Researcher: The target is a bacterial helix-turn-helix conjugative transposon-like domain-containing protein: MKNNRLLPYETIVQAASGEPEAVGTVLQYYRRRIQCAARVNGRIDQDTEDYITQTLLTAIFKFRFGR

The starting nanobody is: QVQLQESGGGLVQPGGSLRLSCAASGFTFSNYVMYWVRQAPEKGLEWVSTISPDGSYIYYKDSVKGRFTVSRDNAKNTLYLQMNSLKPEDAAQYYCAKLDASKLYDSSSLLSGLYRGQGTQVTVSS

Backbone model:
Amino acid sequence: MKNNRLLPYETIVQAASGEPEAVGTVLQYYRRRIQCAARVNGRIDQDTEDYITQTLLTAIFKFRFGR
Amino acid sequence: QVQLQESGGGLVQPGGSLRLSCAASGFTFSNYVMYWVRQAPEKGLEWVSTISPDGSYIYYKDSVKGRFTVSRDNAKNTLYLQMNSLKPEDAAQYYCAKLDASKLYDSSSLLSGLYRGQGTQVTVSS
Repeated sequence: MKNNRLLPYETIVQAASGEPEAVGTVLQYYRRRIQCAARVNGRIDQDTEDYITQTLLTAIFKFRFGR
Repeated sequence: QVQLQESGGGLVQPGGSLRLSCAASGFTFSNYVMYWVRQAPEKGLEWVSTISPDGSYIYYKDSVKGRFTVSRDNAKNTLYLQMNSLKPEDAAQYYCAKLDASKLYDSSSLLSGLYRGQGTQVTVSS
């Protein structure tokens, strides 16, 4: 079993404010999931990895302020 | 090949203004969260501003709020930073930056994992 503790709420809130350390923490936490989703023909595709990463960041921004 | 080219820096008096530009190529600019970061001599890299891909979410370091305005023109693949009411502590090499997944996972922080251009120097004489 991997170390899969939920991210603290405070870390997600800080990431949604653009705070760089918190954003980095969130991305490292999801690293494996992002890389798994970025597989193309059995290999991690860097452009897809970047796109999924940008999509996650945008969703975090929208969630906090998406009203 | 990804390229970010900053321009518009210079020497300005305290209270003055500068507008920085960043020309982007080699990637789909409109899909990326973009950053402005800066580095003063003998200091670490400092985050300045973040702007979402369509420009609808914008964030600033507290010390520049109300003085700096980030914007982007996705049709021209260009990022901008309007800097007003400049202070001596704003003097730094300014970089526009984007995430580079290959560098991000080799570093311990977001700022260290950003792809940056060569930067443009802002000098504020007191």

Modeller: All structures and effects of substitutions here are computed predictions, not measurements.

Researcher: Numbering each chain sequentially, CDR3's Leu99 touches target Leu27 and Thr53, while Ala101 meets target Glu49 and Asp50. Does L99E with A101Q weaken or strengthen association?

Modeller: It weakens predicted association, and no reliable pose emerges. A charge beside target Leu27 may be costly.

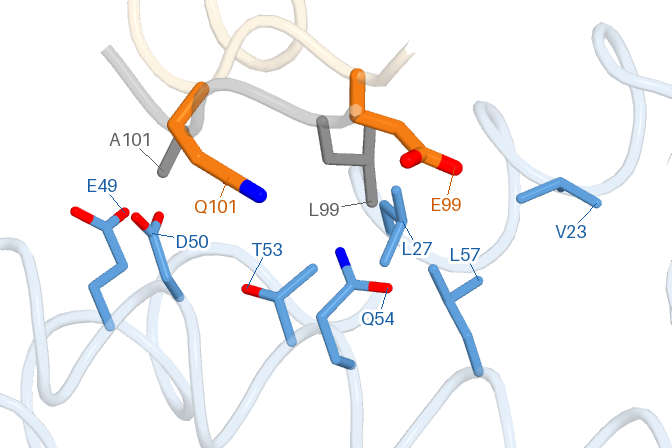
L99E and A101Q near target Leu27, Glu49 and Thr53, with old side chains gray, new ones orange and target residues blue. In every panel, a dashed line is a polar contact in that particular model; the text follows the consensus of the predictions, so the two can differ.

Researcher: CDR1's Tyr32 hydrogen-bonds to target Asp50. In CDR2, Ser52 grazes target Phe61, and Tyr59 bonds to target Ala16's backbone. Is binding impaired by Y32L, S52Y and Y59M?

Modeller: Yes, severely, in the prediction. No dependable pose remains, so lost hydrogen bonds or crowding by Tyr52 are only possible explanations.

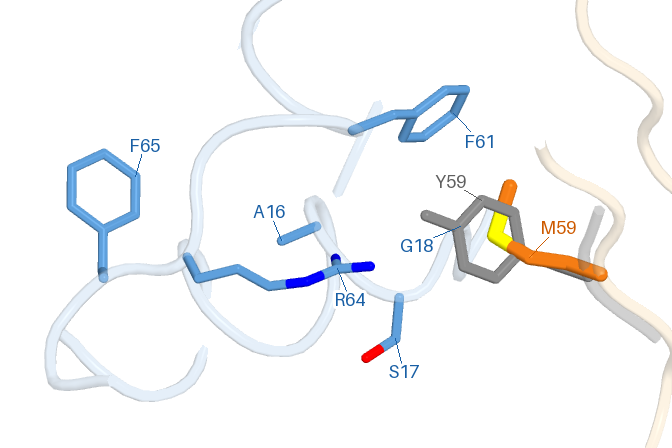
Y59M near target Ala16, Ser17 and Phe61.

Researcher: CDR1's Tyr35 brushes target Val23 and Leu57. Does binding drop with Y35F plus Y59F, which removes the hydroxyl bonded to target Ala16?

Modeller: No, predicted binding climbs, and this mutant becomes the working design. Phe35 has no stable contact, while Phe59 rests against target Ala16, Ser17, Gly18 and Phe61. Nonpolar packing seems sufficient there, though either substitution could explain the gain.

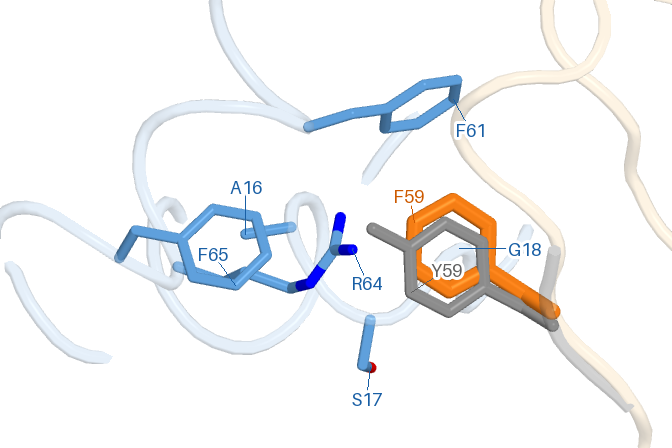
Y59F near target Ala16, Gly18 and Phe61.

Researcher: CDR1's Val33 lies against target Leu57 and Phe61, Ser52 near that phenylalanine, and Leu99 against target Leu27. How do V33S, S52D and L99F affect the favourability of binding?

Modeller: Computed favourability falls sharply. Phe99 adds target Thr53 and Asp52 skims target Thr58, but Ser33 keeps only a backbone bond to target Gln54. Losing valine's hydrophobic packing probably contributes.

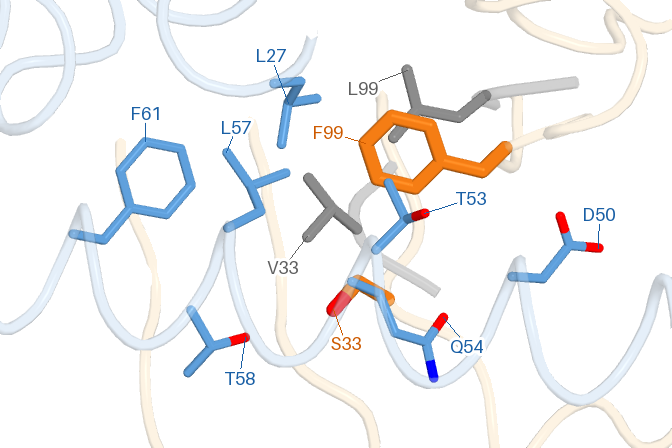
L99F and V33S near target Leu27, Leu57 and Phe61.

Researcher: CDR2's Tyr57 contacts target Phe61 and Lys62, and CDR3's Leu111 contacts target Pro20. Do Y57L and L111T weaken or strengthen association?

Modeller: They are predicted to weaken it. Leu57 keeps both partners, while Thr111 trades the proline for a hydrogen bond to target Glu21, which may not repay the lost nonpolar contact.

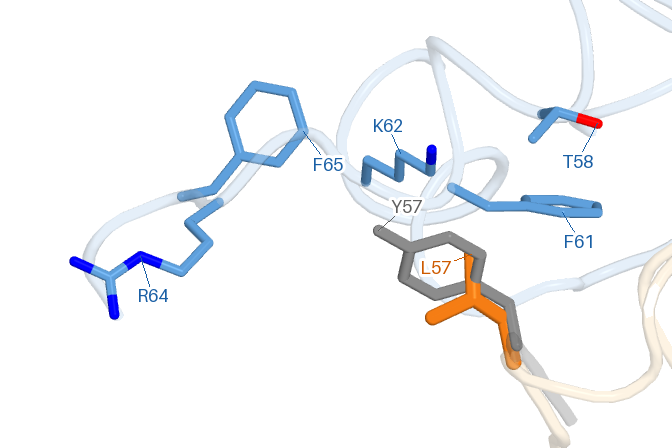
Y57L near target Phe61 and Lys62.

Researcher: Phe35 lacks a steady partner, Tyr57 adjoins target Lys62, and Leu99 touches target Leu27. Is binding impaired by F35Y, Y57D and L99I?

Modeller: Not at all; modelled binding is enhanced, and all three enter the working design. Asp57 forms a salt bridge with target Lys62, which also gains a hydrogen bond from binder Ser56. Ile99 meets target Thr53, and Tyr35 regains its light contacts. Charge pairing is a likely contributor, though it isn't isolated.

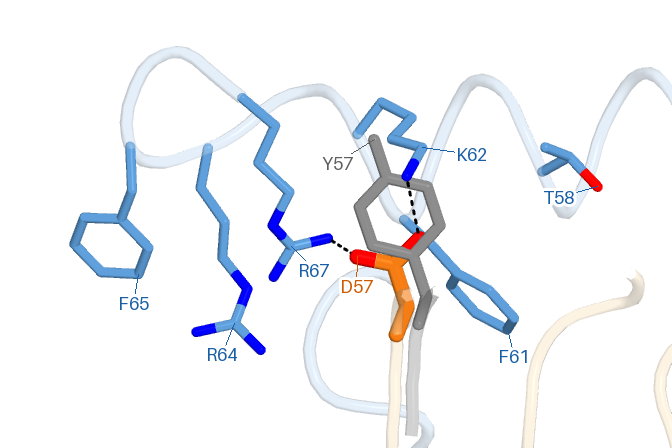
Y57D near target Phe61, Lys62 and Arg64.

Researcher: Tyr35 brushes target Val23. In CDR3, Ser102 grazes target Gln46, and Tyr105 lies along target Leu27, Gln28 and Arg31. Does binding drop with Y35F, S102D and Y105F?

Modeller: Yes, predicted binding drops. Phe105 reaches target Ile34 but loses tyrosine's bond to target Leu27's backbone. Binder Asp102 and Asp100 sit near target Glu49 and Asp50, suggesting repulsion.

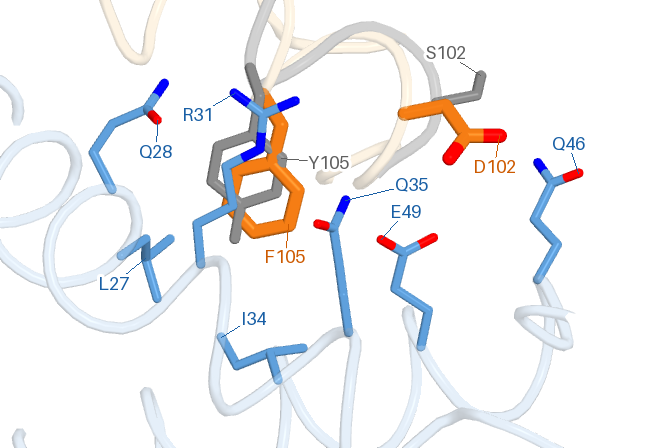
Y105F and S102D near target Leu27, Arg31 and Glu49.

Researcher: Phe59 covers target Ala16 through Gly18, Asp100 skims target Gln46 and Asp50, and Ala101's backbone bonds to the latter. How does favourability respond to F59Y, D100S and A101S?

Modeller: It is computed to go down, despite new hydrogen bonds from Tyr59 to target Ala16 and Ser101 to target Asp50. These may not repay the cost of stripping water from the hydroxyls.

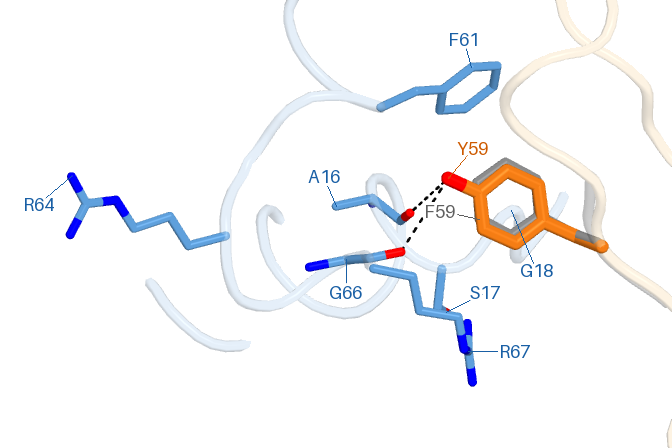
F59Y near target Ala16, Ser17 and Gly18.

Researcher: Ala101 touches target Glu49, and CDR3's Leu110 sits against target Pro20 and Val23. Do A101S and L110G weaken or strengthen association?

Modeller: They weaken modelled association. Ser101 bonds to target Asp50 through its side chain instead of its backbone, and Gly110's backbone bonds to target Glu21. Losing leucine's hydrophobic contacts plausibly outweighs those gained elsewhere.

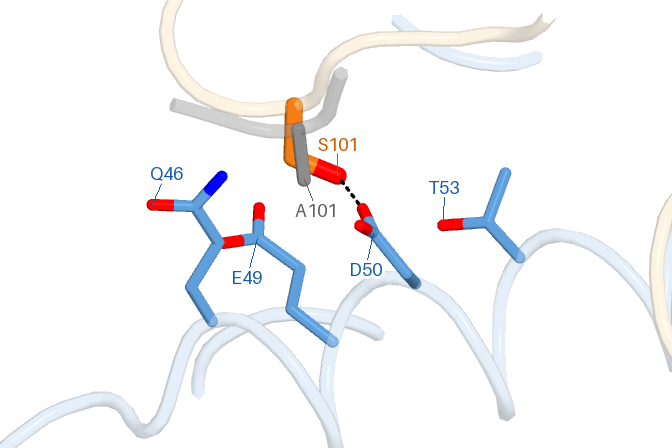
A101S near target Glu49 and Asp50.

Researcher: Ile99 contacts target Thr53, Ala101 target Glu49, and CDR3's Ser107 just reaches target Gln28. Is binding impaired by I99V, A101K and S107L?

Modeller: Yes, predicted binding is badly impaired, with no trustworthy pose. Lysine may be too long for alanine's place, despite the acidic neighbours.

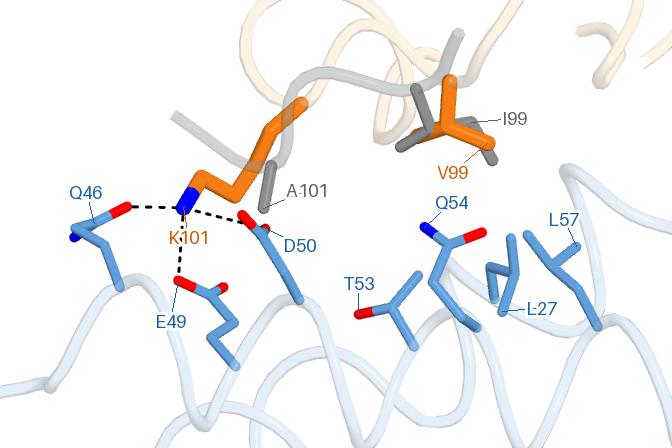
A101K and I99V near target Glu49, Asp50 and Thr53.

Researcher: Take F59Y, I99V and A101S, where the current residues touch target Ala16, Thr53 and Glu49 respectively. Does binding drop?

Modeller: Yes, steeply, in the prediction. Both new hydroxyls form hydrogen bonds again, but Val99 only skims target Thr53, Gln54 and Leu57. Looser packing in this mutant may compound the cost of burying polar groups.

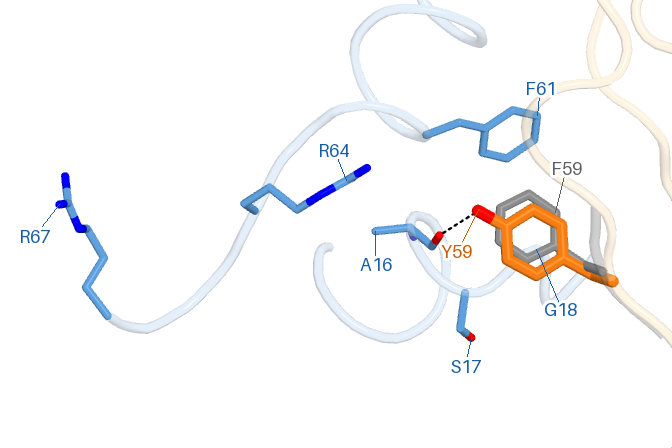
F59Y near target Ala16, Gly18 and Phe61.

Researcher: Asp57 pairs with target Lys62, and Phe59 rests on target Ala16. How is favourability affected by D57Y and F59Y?

Modeller: Predicted favourability goes down. Tyr57 reaches target Arg64 and Tyr59 bonds to target Ala16, but target Lys62 loses its salt bridge and its bond to binder Ser56, probably a poor exchange.

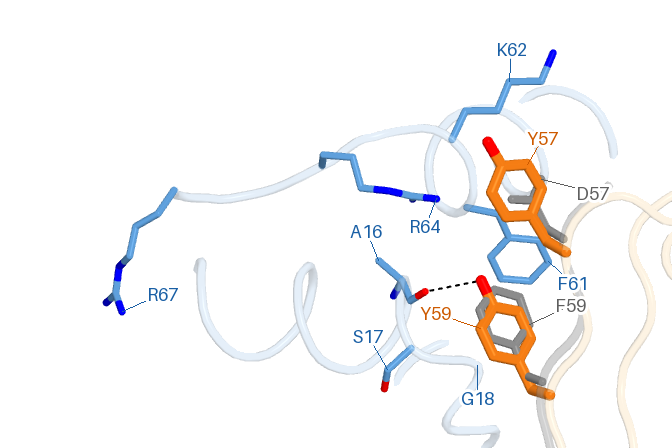
F59Y and D57Y near target Phe61, Lys62 and Arg64.

Researcher: Ile99 leans on target Thr53. Does I99V together with D57Y and F59Y weaken or strengthen association?

Modeller: It is expected to weaken it. Both polar links to target Lys62 vanish again, Val99 makes only glancing contacts, and binder Tyr105 loses some of its own. Any of these could contribute.

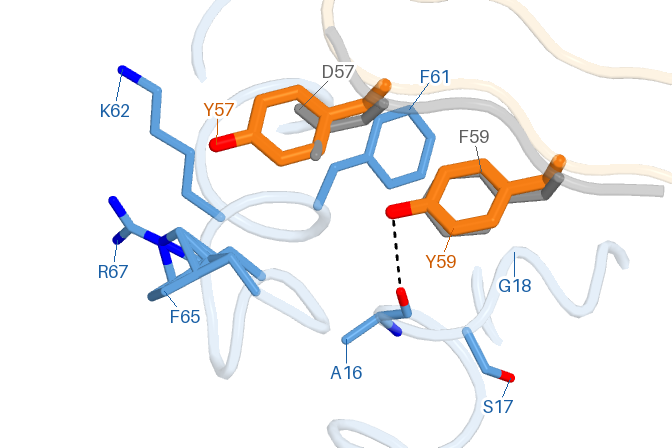
F59Y and D57Y near target Ala16, Phe61 and Lys62.

Researcher: Tyr105 bonds to target Leu27's backbone, and Ile99 still meets target Thr53. Is binding impaired by I99V with Y105W?

Modeller: No, predicted binding is enhanced, and both join the working design. Trp105 spans target Leu27, Gln28, Arg31 and Ile34 and hydrogen-bonds to target Glu49, while Val99 settles against target Leu57. Tryptophan's broad ring and NH donor seem suited to this partly nonpolar, partly acidic surface, though valine may share the credit.

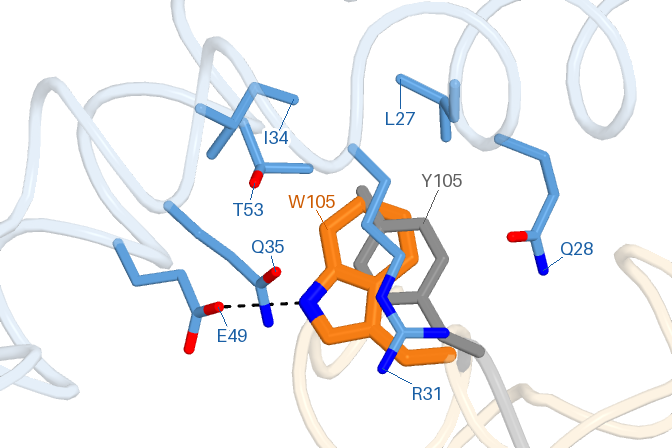
Y105W near target Arg31, Ile34 and Glu49.

Researcher: Val33 touches target Leu57 and Phe61, and Trp105 has the contacts just described. Does binding drop with V33I and W105Y?

Modeller: Yes, computed binding drops greatly. Tyr105 lacks the contacts with target Leu27, Ile34 and Glu49. Ile33 adds packing against target Gln54, but Val99 loses target Leu57, so the extra bulk may disturb the fit.

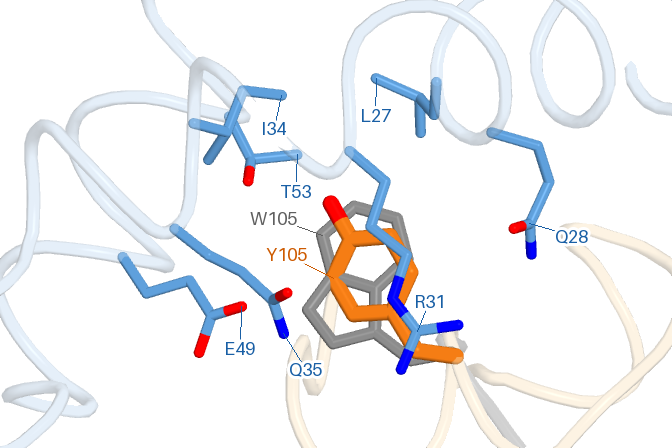
W105Y near target Leu27, Ile34 and Glu49.

Researcher: Tyr32 bonds to target Asp50, and Phe59 contacts target Ser17, Gly18 and Phe61. How do Y32F and F59M affect favourability?

Modeller: It is essentially unaffected in the prediction, so the working design stays. Phe32 lies against target Asp50 and Gln54, and Met59 keeps the same three partners. Packing apparently suffices at both positions.

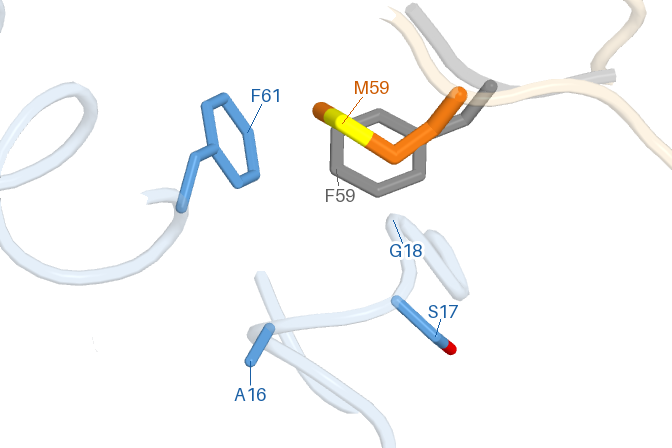
F59M near target Ser17, Gly18 and Phe61.

Researcher: CDR1's Asn31 brushes target Tyr51 and Gln54, Ala101 meets target Glu49 and Asp50, and CDR3's Leu104 touches target Leu27 and Gln28. Do N31T, A101R and L104H weaken or strengthen association?

Modeller: They greatly weaken predicted association, leaving no credible pose. Arginine may crowd the site, and histidine may be too polar for target Leu27.

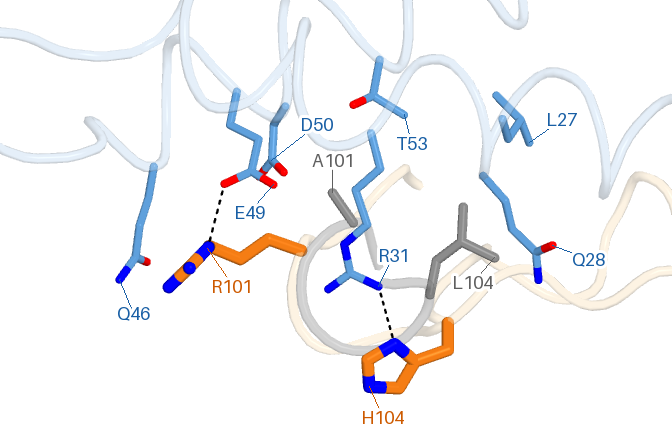
A101R and L104H near target Leu27, Glu49 and Asp50.

Researcher: Which design comes out best?

Modeller: The one carrying Y57D, Y59F, L99V and Y105W, predicted to bind far better than the start: QVQLQESGGGLVQPGGSLRLSCAASGFTFSNYVMYWVRQAPEKGLEWVSTISPDGSDIFYKDSVKGRFTVSRDNAKNTLYLQMNSLKPEDAAQYYCAKVDASKLWDSSSLLSGLYRGQGTQVTVSS

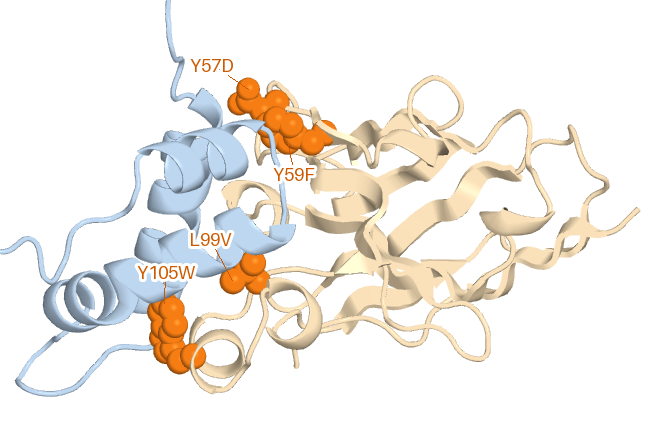
The final complex, with the target pale blue, the binder pale orange and side chains that differ from the start as orange spheres.

Researcher: What does this target want from a binder?

Modeller: The substitutions come in groups, so individual preferences are inferred. The predictions favor aspartate at binder position 57 facing target Lys62, and tryptophan at 105 reaching target Ile34 and Glu49. They also favor nonpolar packing: Val33 and Val99 on target Leu57, phenylalanine or methionine at 59 beside target Phe61, Leu104 on target Leu27, and Leu110 on target Pro20 and Val23. Either tyrosine or phenylalanine serves at 32.

They favor keeping alanine at 101, since every mutant with a long side chain there loses a reliable pose. They argue against adding acidic residues near target Glu49 and Asp50, and against trading hydrophobic packing for an extra hydrogen bond.